Student: The target is a bacterial IS110 family transposase, or possibly one domain of it: MPMLAEQVDAVIGCDTHRDSHALEMTAPNGVPISQLEIRNDQHGFAEAVSWIAEHAPGPRFVVGLEGTRSYGVGLTRVLLAAGLMVVEVERPRRPARRRGKT

The starting binder is a nanobody, and each chain is numbered sequentially: QVQLVESGGGLVQPGGRLRLSCAASGFTLAIFEVQWYRQSPGTERELVAAIEPLEGGPDYGDSVKGRFTISRDNAKTTVYLEMNSLKPEDTATYYCSATRKDIEYWGRGTQVTVSS

In silico complex, binder last:
Amino acid sequence: MPMLAEQVDAVIGCDTHRDSHALEMTAPNGVPISQLEIRNDQHGFAEAVSWIAEHAPGPRFVVGLEGTRSYGVGLTRVLLAAGLMVVEVERPRRPARRRGKT
Amino acid sequence: QVQLVESGGGLVQPGGRLRLSCAASGFTLAIFEVQWYRQSPGTERELVAAIEPLEGGPDYGDSVKGRFTISRDNAKTTVYLEMNSLKPEDTATYYCSATRKDIEYWGRGTQVTVSS
């Protein structure tokens, strides 16, 4: 059995843009845990690191980040320096279609 | 399975050096505060050094000031205690612990003996 099939306690997806990034933490079964929007600057990056440490539901998780060589480069650098596992993704699936429904 | 395993203890002469390792497996050590404690027979367990999660802000007990350095290596999921200028008073069992919210992991300890 491959080690990549071992479970994590959460996945954090990050949709990056020039001025801001949107992060979503989800359980392995797809249930949302927490969301955060940060500025694309050092204050925002510190906010993201603190948010991850606060809300991770367990000790095993990975950050999937779009644009690690472009808009996401600053955040990627900070996350790696903090010792977090970061992988580049093209576009994580998002549950955004629930917005606006009541 | 979660484990913390200390290593690097041993017998050393006064003024000597040792590096203790606390190797973690089965979890993301970076989001845990990690502490080194020590205990000699007949004494209470003493906090030696601590390192905060992620940012790595260290803190030290007064008795080891300037002699010990705590650090971490994220790629190896390991925290270190560099012990310099060792004294007989540093003789103890050294324990690594990792804490976060209501989670607390402990190692079994490693013996450090400073003697002629």

How does it sit?

Tutor: All structures and outcomes here are computed, not measured. The nanobody covers the end of a target helix and the following loop. In its CDR1, Phe27 and Phe32 rest against target Pro59, Thr28 hydrogen-bonds to that proline's backbone and touches target Phe61, and Ile31 meets target Ala53 and Phe61. Leu54 in CDR2 lies against target Val49. In CDR3, Arg100 hydrogen-bonds to the target backbone at Ala53 and Ala56, and Lys101 does so at Glu54.

Student: What does Gly26Arg + Thr28Val do in the binder's CDR1?

Tutor: Predicted binding is reduced. Gly26 only grazes target Arg60, and Thr28 bonds to Pro59, but this candidate has no reliable placement to compare. Neither swap can be blamed individually.

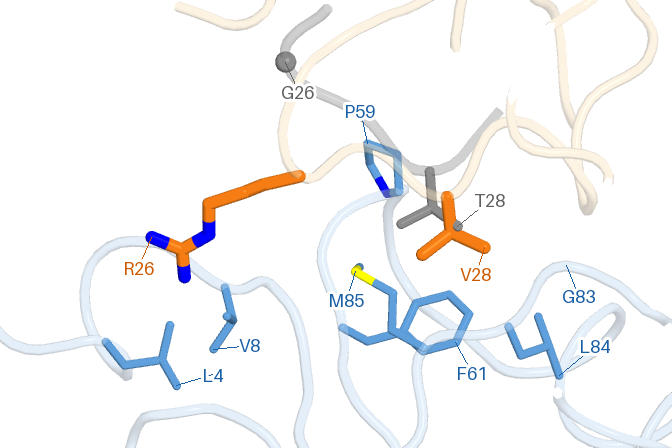
Gly26Arg + Thr28Val near target Pro59, Phe61 and Leu84, with old side chains gray, new ones orange and target residues blue. The close-ups each come from a single predicted structure, whose polar contacts are dashed; the description keeps to bonds found in a majority of the models.

Student: And Leu54Trp in CDR2?

Tutor: Predicted affinity decreases sharply. Leucine fits against target Val49, whereas with tryptophan the binder's position is uncertain. The large ring may be too bulky there.

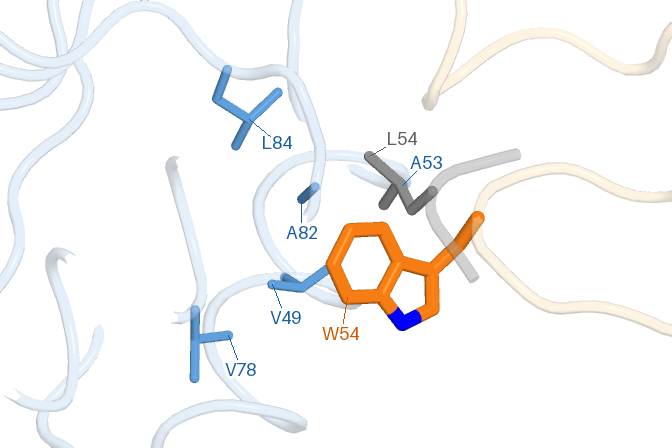
Leu54Trp with target Val49, Ala53, Ala82 and Leu84.

Student: What about Thr28Asp + Leu54Ile?

Tutor: Predicted binding is greatly reduced, and the docking is again unreliable. A charge may be unwelcome beside target Phe61, or isoleucine's branching may suit Val49 poorly; the pair cannot tell us which.

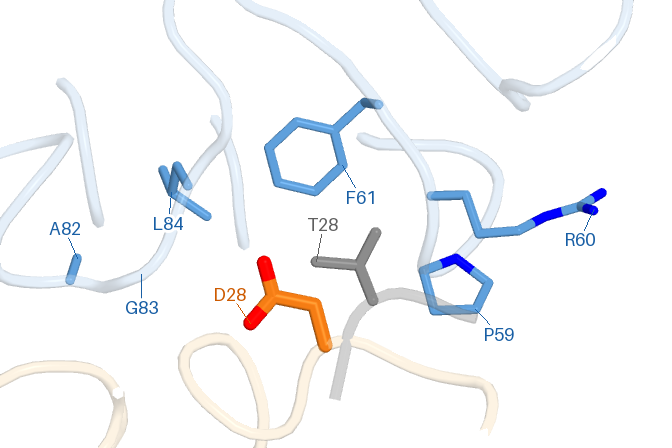
Thr28Asp with target Pro59, Arg60, Phe61 and Leu84.

Student: How does Gly26Glu fare?

Tutor: Predicted affinity decreases steeply. Glutamate might seem a natural partner for target Arg60, but no trustworthy pose emerges. Glycine allows backbone shapes that other residues resist, and CDR1 may need one.

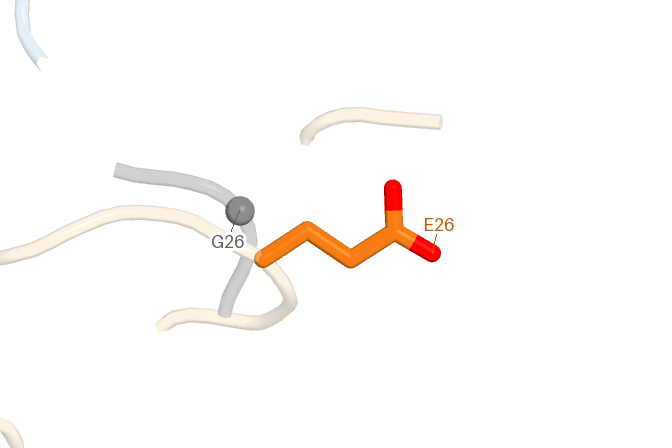
Gly26Glu laid onto the earlier design's pose, with no target residue close enough to draw.

Student: What happens with Lys101Arg in CDR3?

Tutor: Predicted binding is improved. Lysine lies against target Glu54 and bonds to its backbone; arginine keeps that bond and also reaches the backbone of Ala56. Its broad guanidinium group suits the exposed carbonyls at a helix end, which may contribute. This becomes the best design so far, and later swaps build on it.

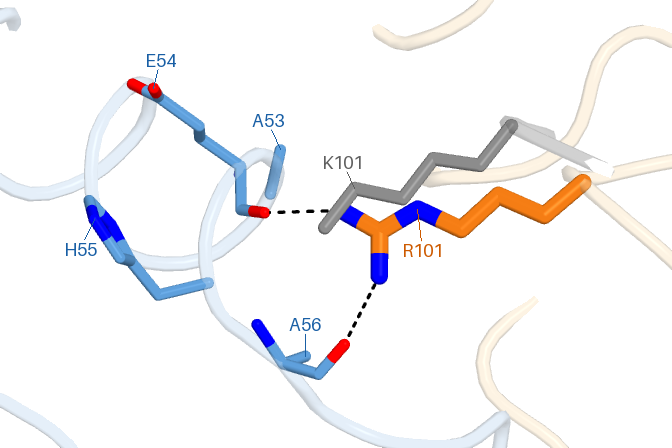
Lys101Arg with target Ala53, Glu54, His55 and Ala56.

Student: And adding Phe32Met in CDR1?

Tutor: Predicted affinity increases substantially. Methionine touches target Pro59, as phenylalanine does, but now binder Thr28 and Ile31 also close around that proline, and framework Val2 meets target Arg60. A slimmer, flexible side chain probably lets its neighbours settle closer. Met32 joins Arg101 in the best design so far.

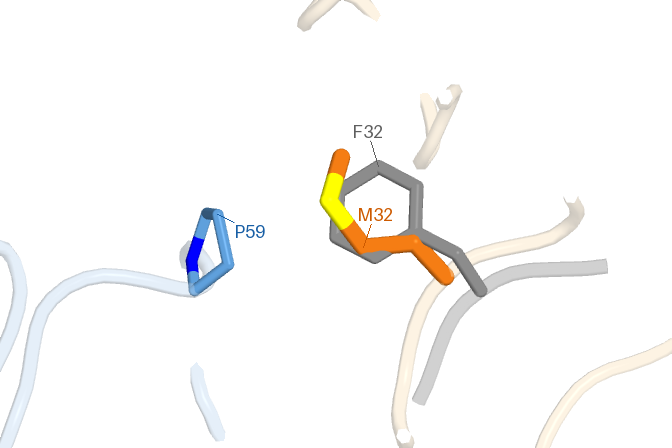
Phe32Met with target Pro59.

Student: What does Ile103Gly do in CDR3?

Tutor: Predicted binding is much reduced. Isoleucine only brushes target Pro57, Gly58 and Pro59; glycine makes no lasting contact, and binder Thr28 loses its packing against Pro59. Ile103 may support the surrounding loops more than its light contact suggests.

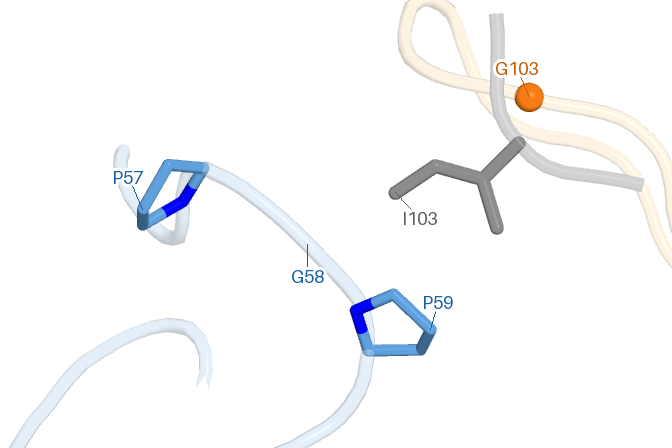
Ile103Gly with target Pro57, Gly58 and Pro59.

Student: How about Phe27Val in CDR1?

Tutor: There is a large decrease in predicted affinity. Valine still touches target Pro59, and binder Arg100 gains contact with target Gly58, but binder Tyr105, which lies against Pro59 in the best design so far, loses it. The smaller side chain likely leaves the proline less snugly enclosed.

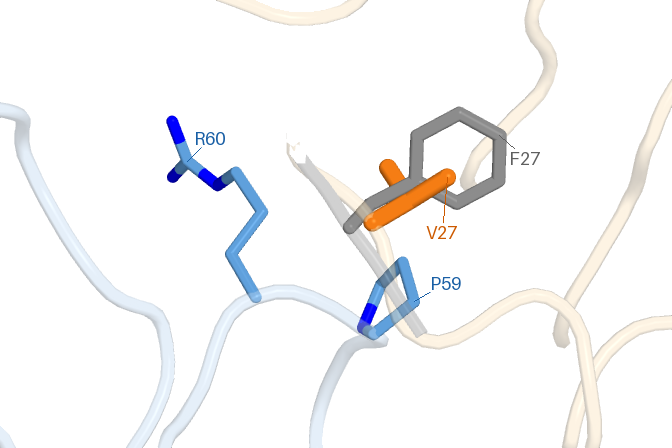
Phe27Val with target Pro59 and Arg60.

Student: And Gly26Ile + Leu54Ile?

Tutor: Predicted binding is heavily reduced. Ile54 keeps the leucine's contacts, by now target Val49 and Ala53, but Ile26 skims target Met85 instead of Arg60. Binder Thr28 trades its Pro59 hydrogen bonds for one to target Gly83, and binder Val2 leaves Arg60. CDR1 appears to slip, though either swap could be responsible.

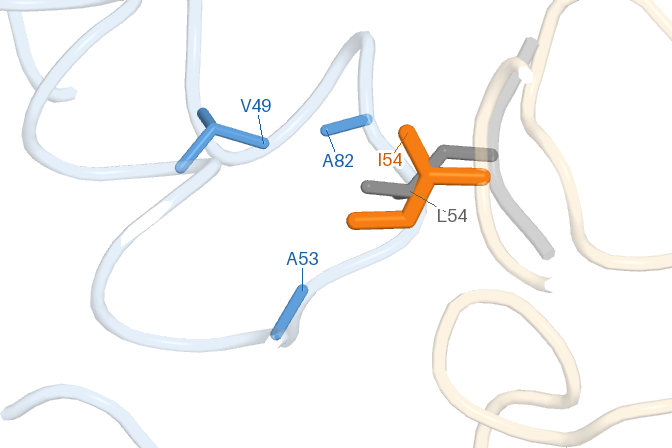
Leu54Ile with target Val49, Ala53 and Ala82.

Student: What comes of Phe27Trp?

Tutor: Predicted affinity decreases. The larger ring leaves target Pro59 for Arg60, Phe61 and Met85. Binder Thr28 also abandons Pro59 and bonds to Gly83, while binder Lys76 picks up target Ala81 and Ala82. These new contacts apparently cannot replace the hold on the proline.

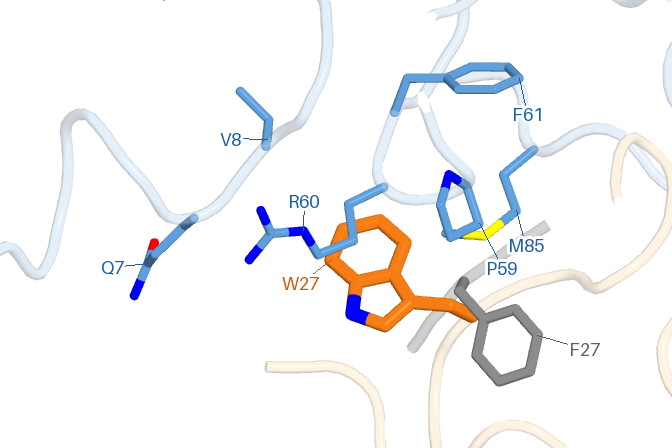
Phe27Trp with target Pro59, Arg60, Phe61 and Met85.

Student: What about Thr28Val + Pro58Ala, in CDR1 and CDR2?

Tutor: Predicted binding is improved. Valine gives up threonine's side-chain hydrogen bond but keeps the backbone-to-backbone bond with target Pro59, still lies against Pro59 and Phe61, and adds Leu84. A methyl in place of a hydroxyl plausibly suits that greasy patch. Binder position 58 stays off the target with either residue, yet it could affect loop shape, so the credit belongs to the pair. Both swaps enter the best design so far.

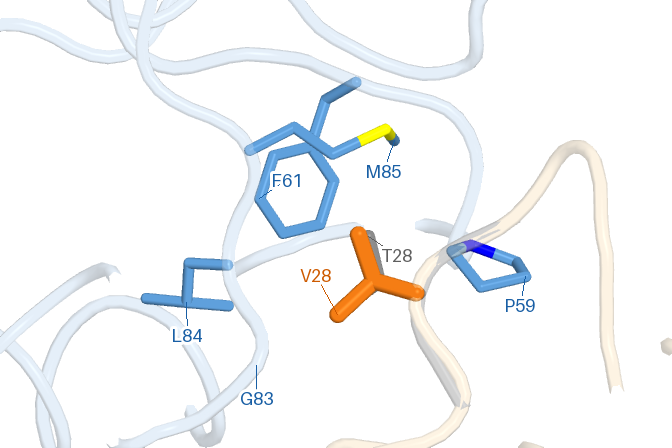
Thr28Val with target Pro59, Phe61 and Leu84.

Student: How does Leu54Phe + Ile103Met compare?

Tutor: Predicted affinity decreases markedly. Binder Phe54 keeps target Val49 and Ala53 and extends to Ala82, which binder Asn74 stops touching. Binder Met103 settles against target Gly58, where isoleucine merely skims the loop. The ring may displace Asn74, but the two effects cannot be separated.

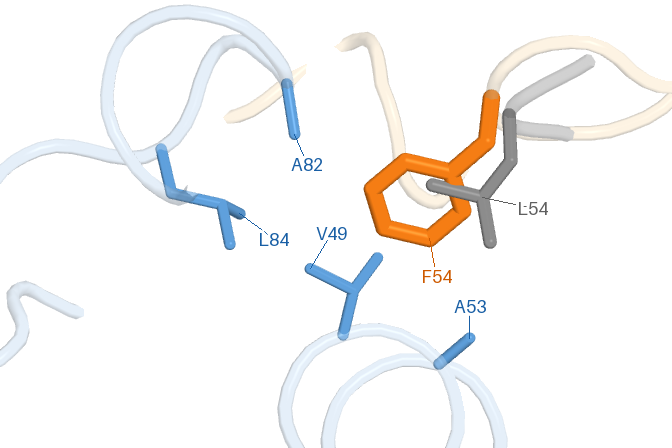
Leu54Phe with target Val49, Ala53, Ala82 and Leu84.

Student: And Leu54Trp on this background?

Tutor: Predicted binding is again greatly reduced. This time tryptophan has a defined place, retaining target Val49 and Ala53 and adding Ala82 and Leu84. The wider contact does not explain the loss; perhaps the bulk strains the fit.

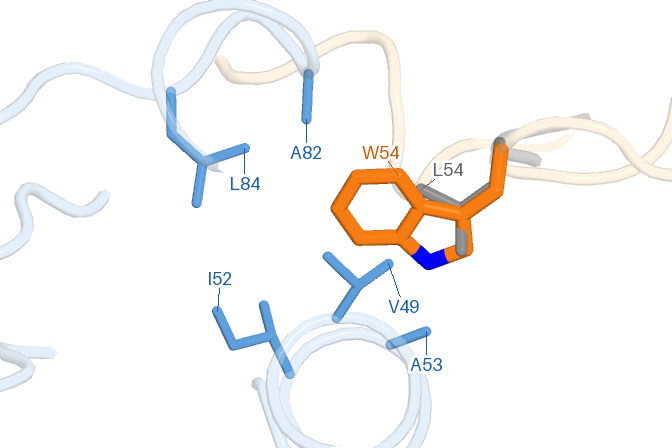
Leu54Trp with target Val49, Ile52, Ala53, Ala82 and Leu84.

Student: What does Phe27Leu + Ile31Phe do?

Tutor: It brings a steep decrease in predicted affinity. Binder Leu27 still meets target Pro59. Binder Phe31 keeps Ala53 and Phe61 and spreads to Val49, Ile52 and Leu84, but lets go of Pro59. Binder Tyr105 loses the proline too, and binder Leu54 loses Ala53. Either swap, or both, may loosen the fit.

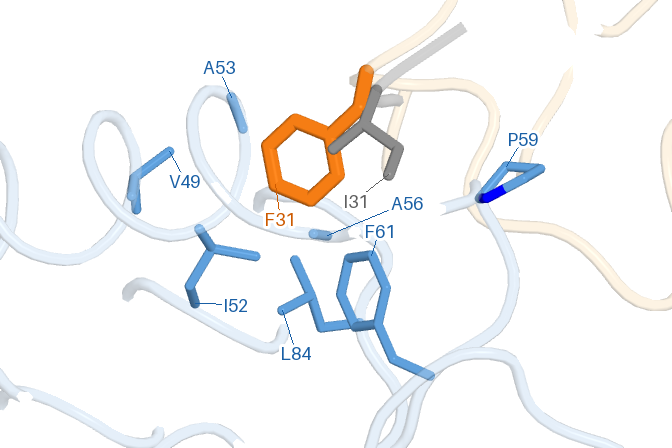
Ile31Phe with target Val49, Ile52, Ala53, Pro59, Phe61 and Leu84.

Student: And Ile31Leu?

Tutor: Predicted binding is strongly reduced. Leucine keeps target Ala53 and Phe61 but exchanges Pro59 for Leu84, while binder Leu54 loses Ala53 and binder Asn74 loses Ala82. The two side chains are isomers, so shape seems to matter: isoleucine branches closer to the backbone, which may help it reach the proline.

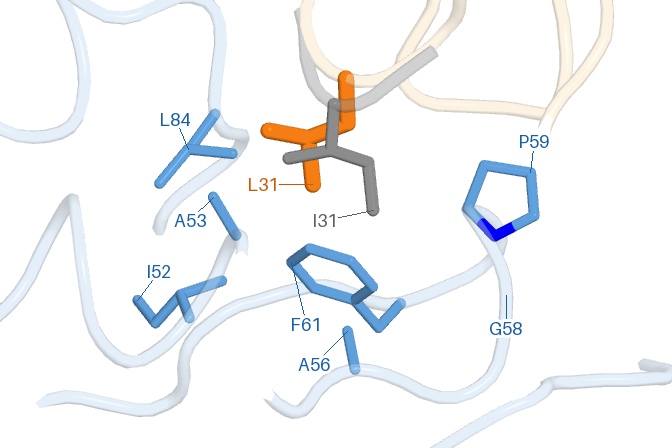
Ile31Leu with target Ala53, Pro59, Phe61 and Leu84.

Student: What happens with Arg100Lys in CDR3?

Tutor: Predicted binding is essentially unchanged. Lysine preserves the hydrogen bonds to the target backbone at Ala53 and Ala56 and lies along Ala56 and Gly58, while binder Arg101 loses its bond to Ala56. Either long, positive side chain seems able to serve. The best design so far keeps Arg100.

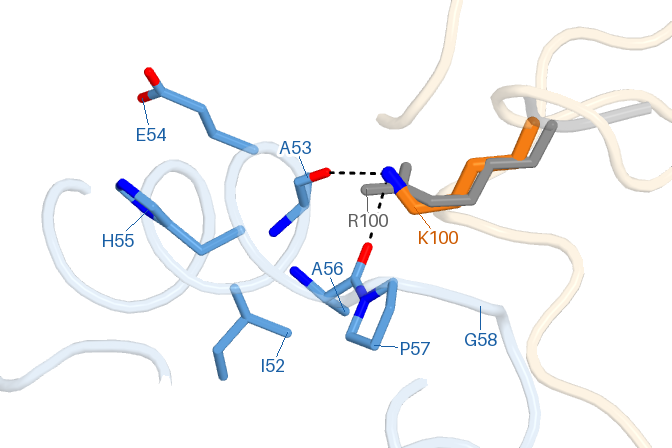
Arg100Lys with target Ala53, Ala56 and Gly58.

Student: And Arg101Asp?

Tutor: Predicted affinity stays about the same. Aspartate forfeits the bonds to target Glu54 and Ala56 and has no stable contact of its own. Those bonds therefore seem dispensable on this background, and they may not be the reason for the earlier gain over lysine. Arg101 stays.

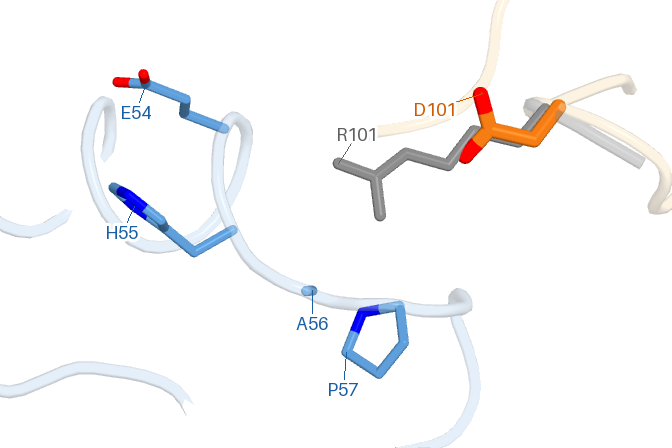
Arg101Asp with target Glu54, His55, Ala56 and Pro57.

Student: What about Arg100Tyr + Tyr105Leu?

Tutor: Predicted affinity decreases. Binder Tyr100 still bonds to the backbone of target Ala53 and Ala56 and lies along Ala56, Pro57 and Gly58. However, binder Leu105 lacks tyrosine's contact with Pro59, and binder Leu54 loses Ala53. Uncovering the proline is a plausible cost, though neither swap is isolated.

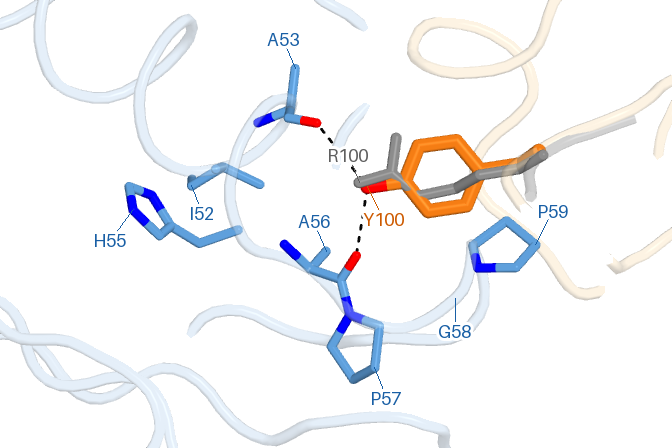
Arg100Tyr with target Ala53, Ala56, Pro57 and Gly58.

Student: Which design comes out best overall?

Tutor: The one carrying Thr28Val + Phe32Met + Pro58Ala + Lys101Arg. Its predicted binding is greatly improved over the start, and its interface is modelled with confidence: QVQLVESGGGLVQPGGRLRLSCAASGFVLAIMEVQWYRQSPGTERELVAAIEPLEGGADYGDSVKGRFTISRDNAKTTVYLEMNSLKPEDTATYYCSATRRDIEYWGRGTQVTVSS

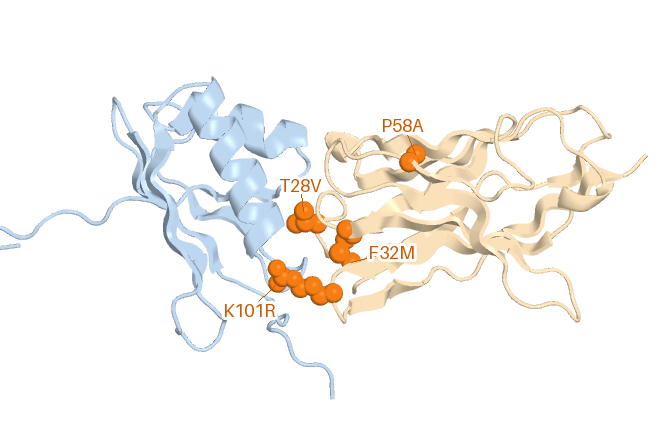
The whole final complex, with the target pale blue, the binder pale orange and the side chains that differ from the start as orange spheres.

Student: So what does this target want from a binder?

Tutor: The predictions favor a close, largely hydrophobic enclosure of target Pro59, made by binder Phe27, Val28, Ile31, Met32 and Tyr105, with a backbone hydrogen bond from position 28. They prefer phenylalanine to valine or tryptophan at 27, isoleucine to leucine at 31, and flexible methionine to phenylalanine at 32. Valine at 28, alongside Ala58, extends the contact to target Leu84.

On the target helix, they favor binder Leu54 against Val49 and Ala53, and arginine or lysine at binder position 100 bonding to the backbone of Ala53 and Ala56. Position 101 is more forgiving, accepting aspartate about as well as arginine.

They argue against replacing binder Gly26, stripping the side chain from Ile103, or putting a large ring at 54. Above all, they disfavor swaps that draw CDR1 away from target Pro59, even when new contacts appear elsewhere.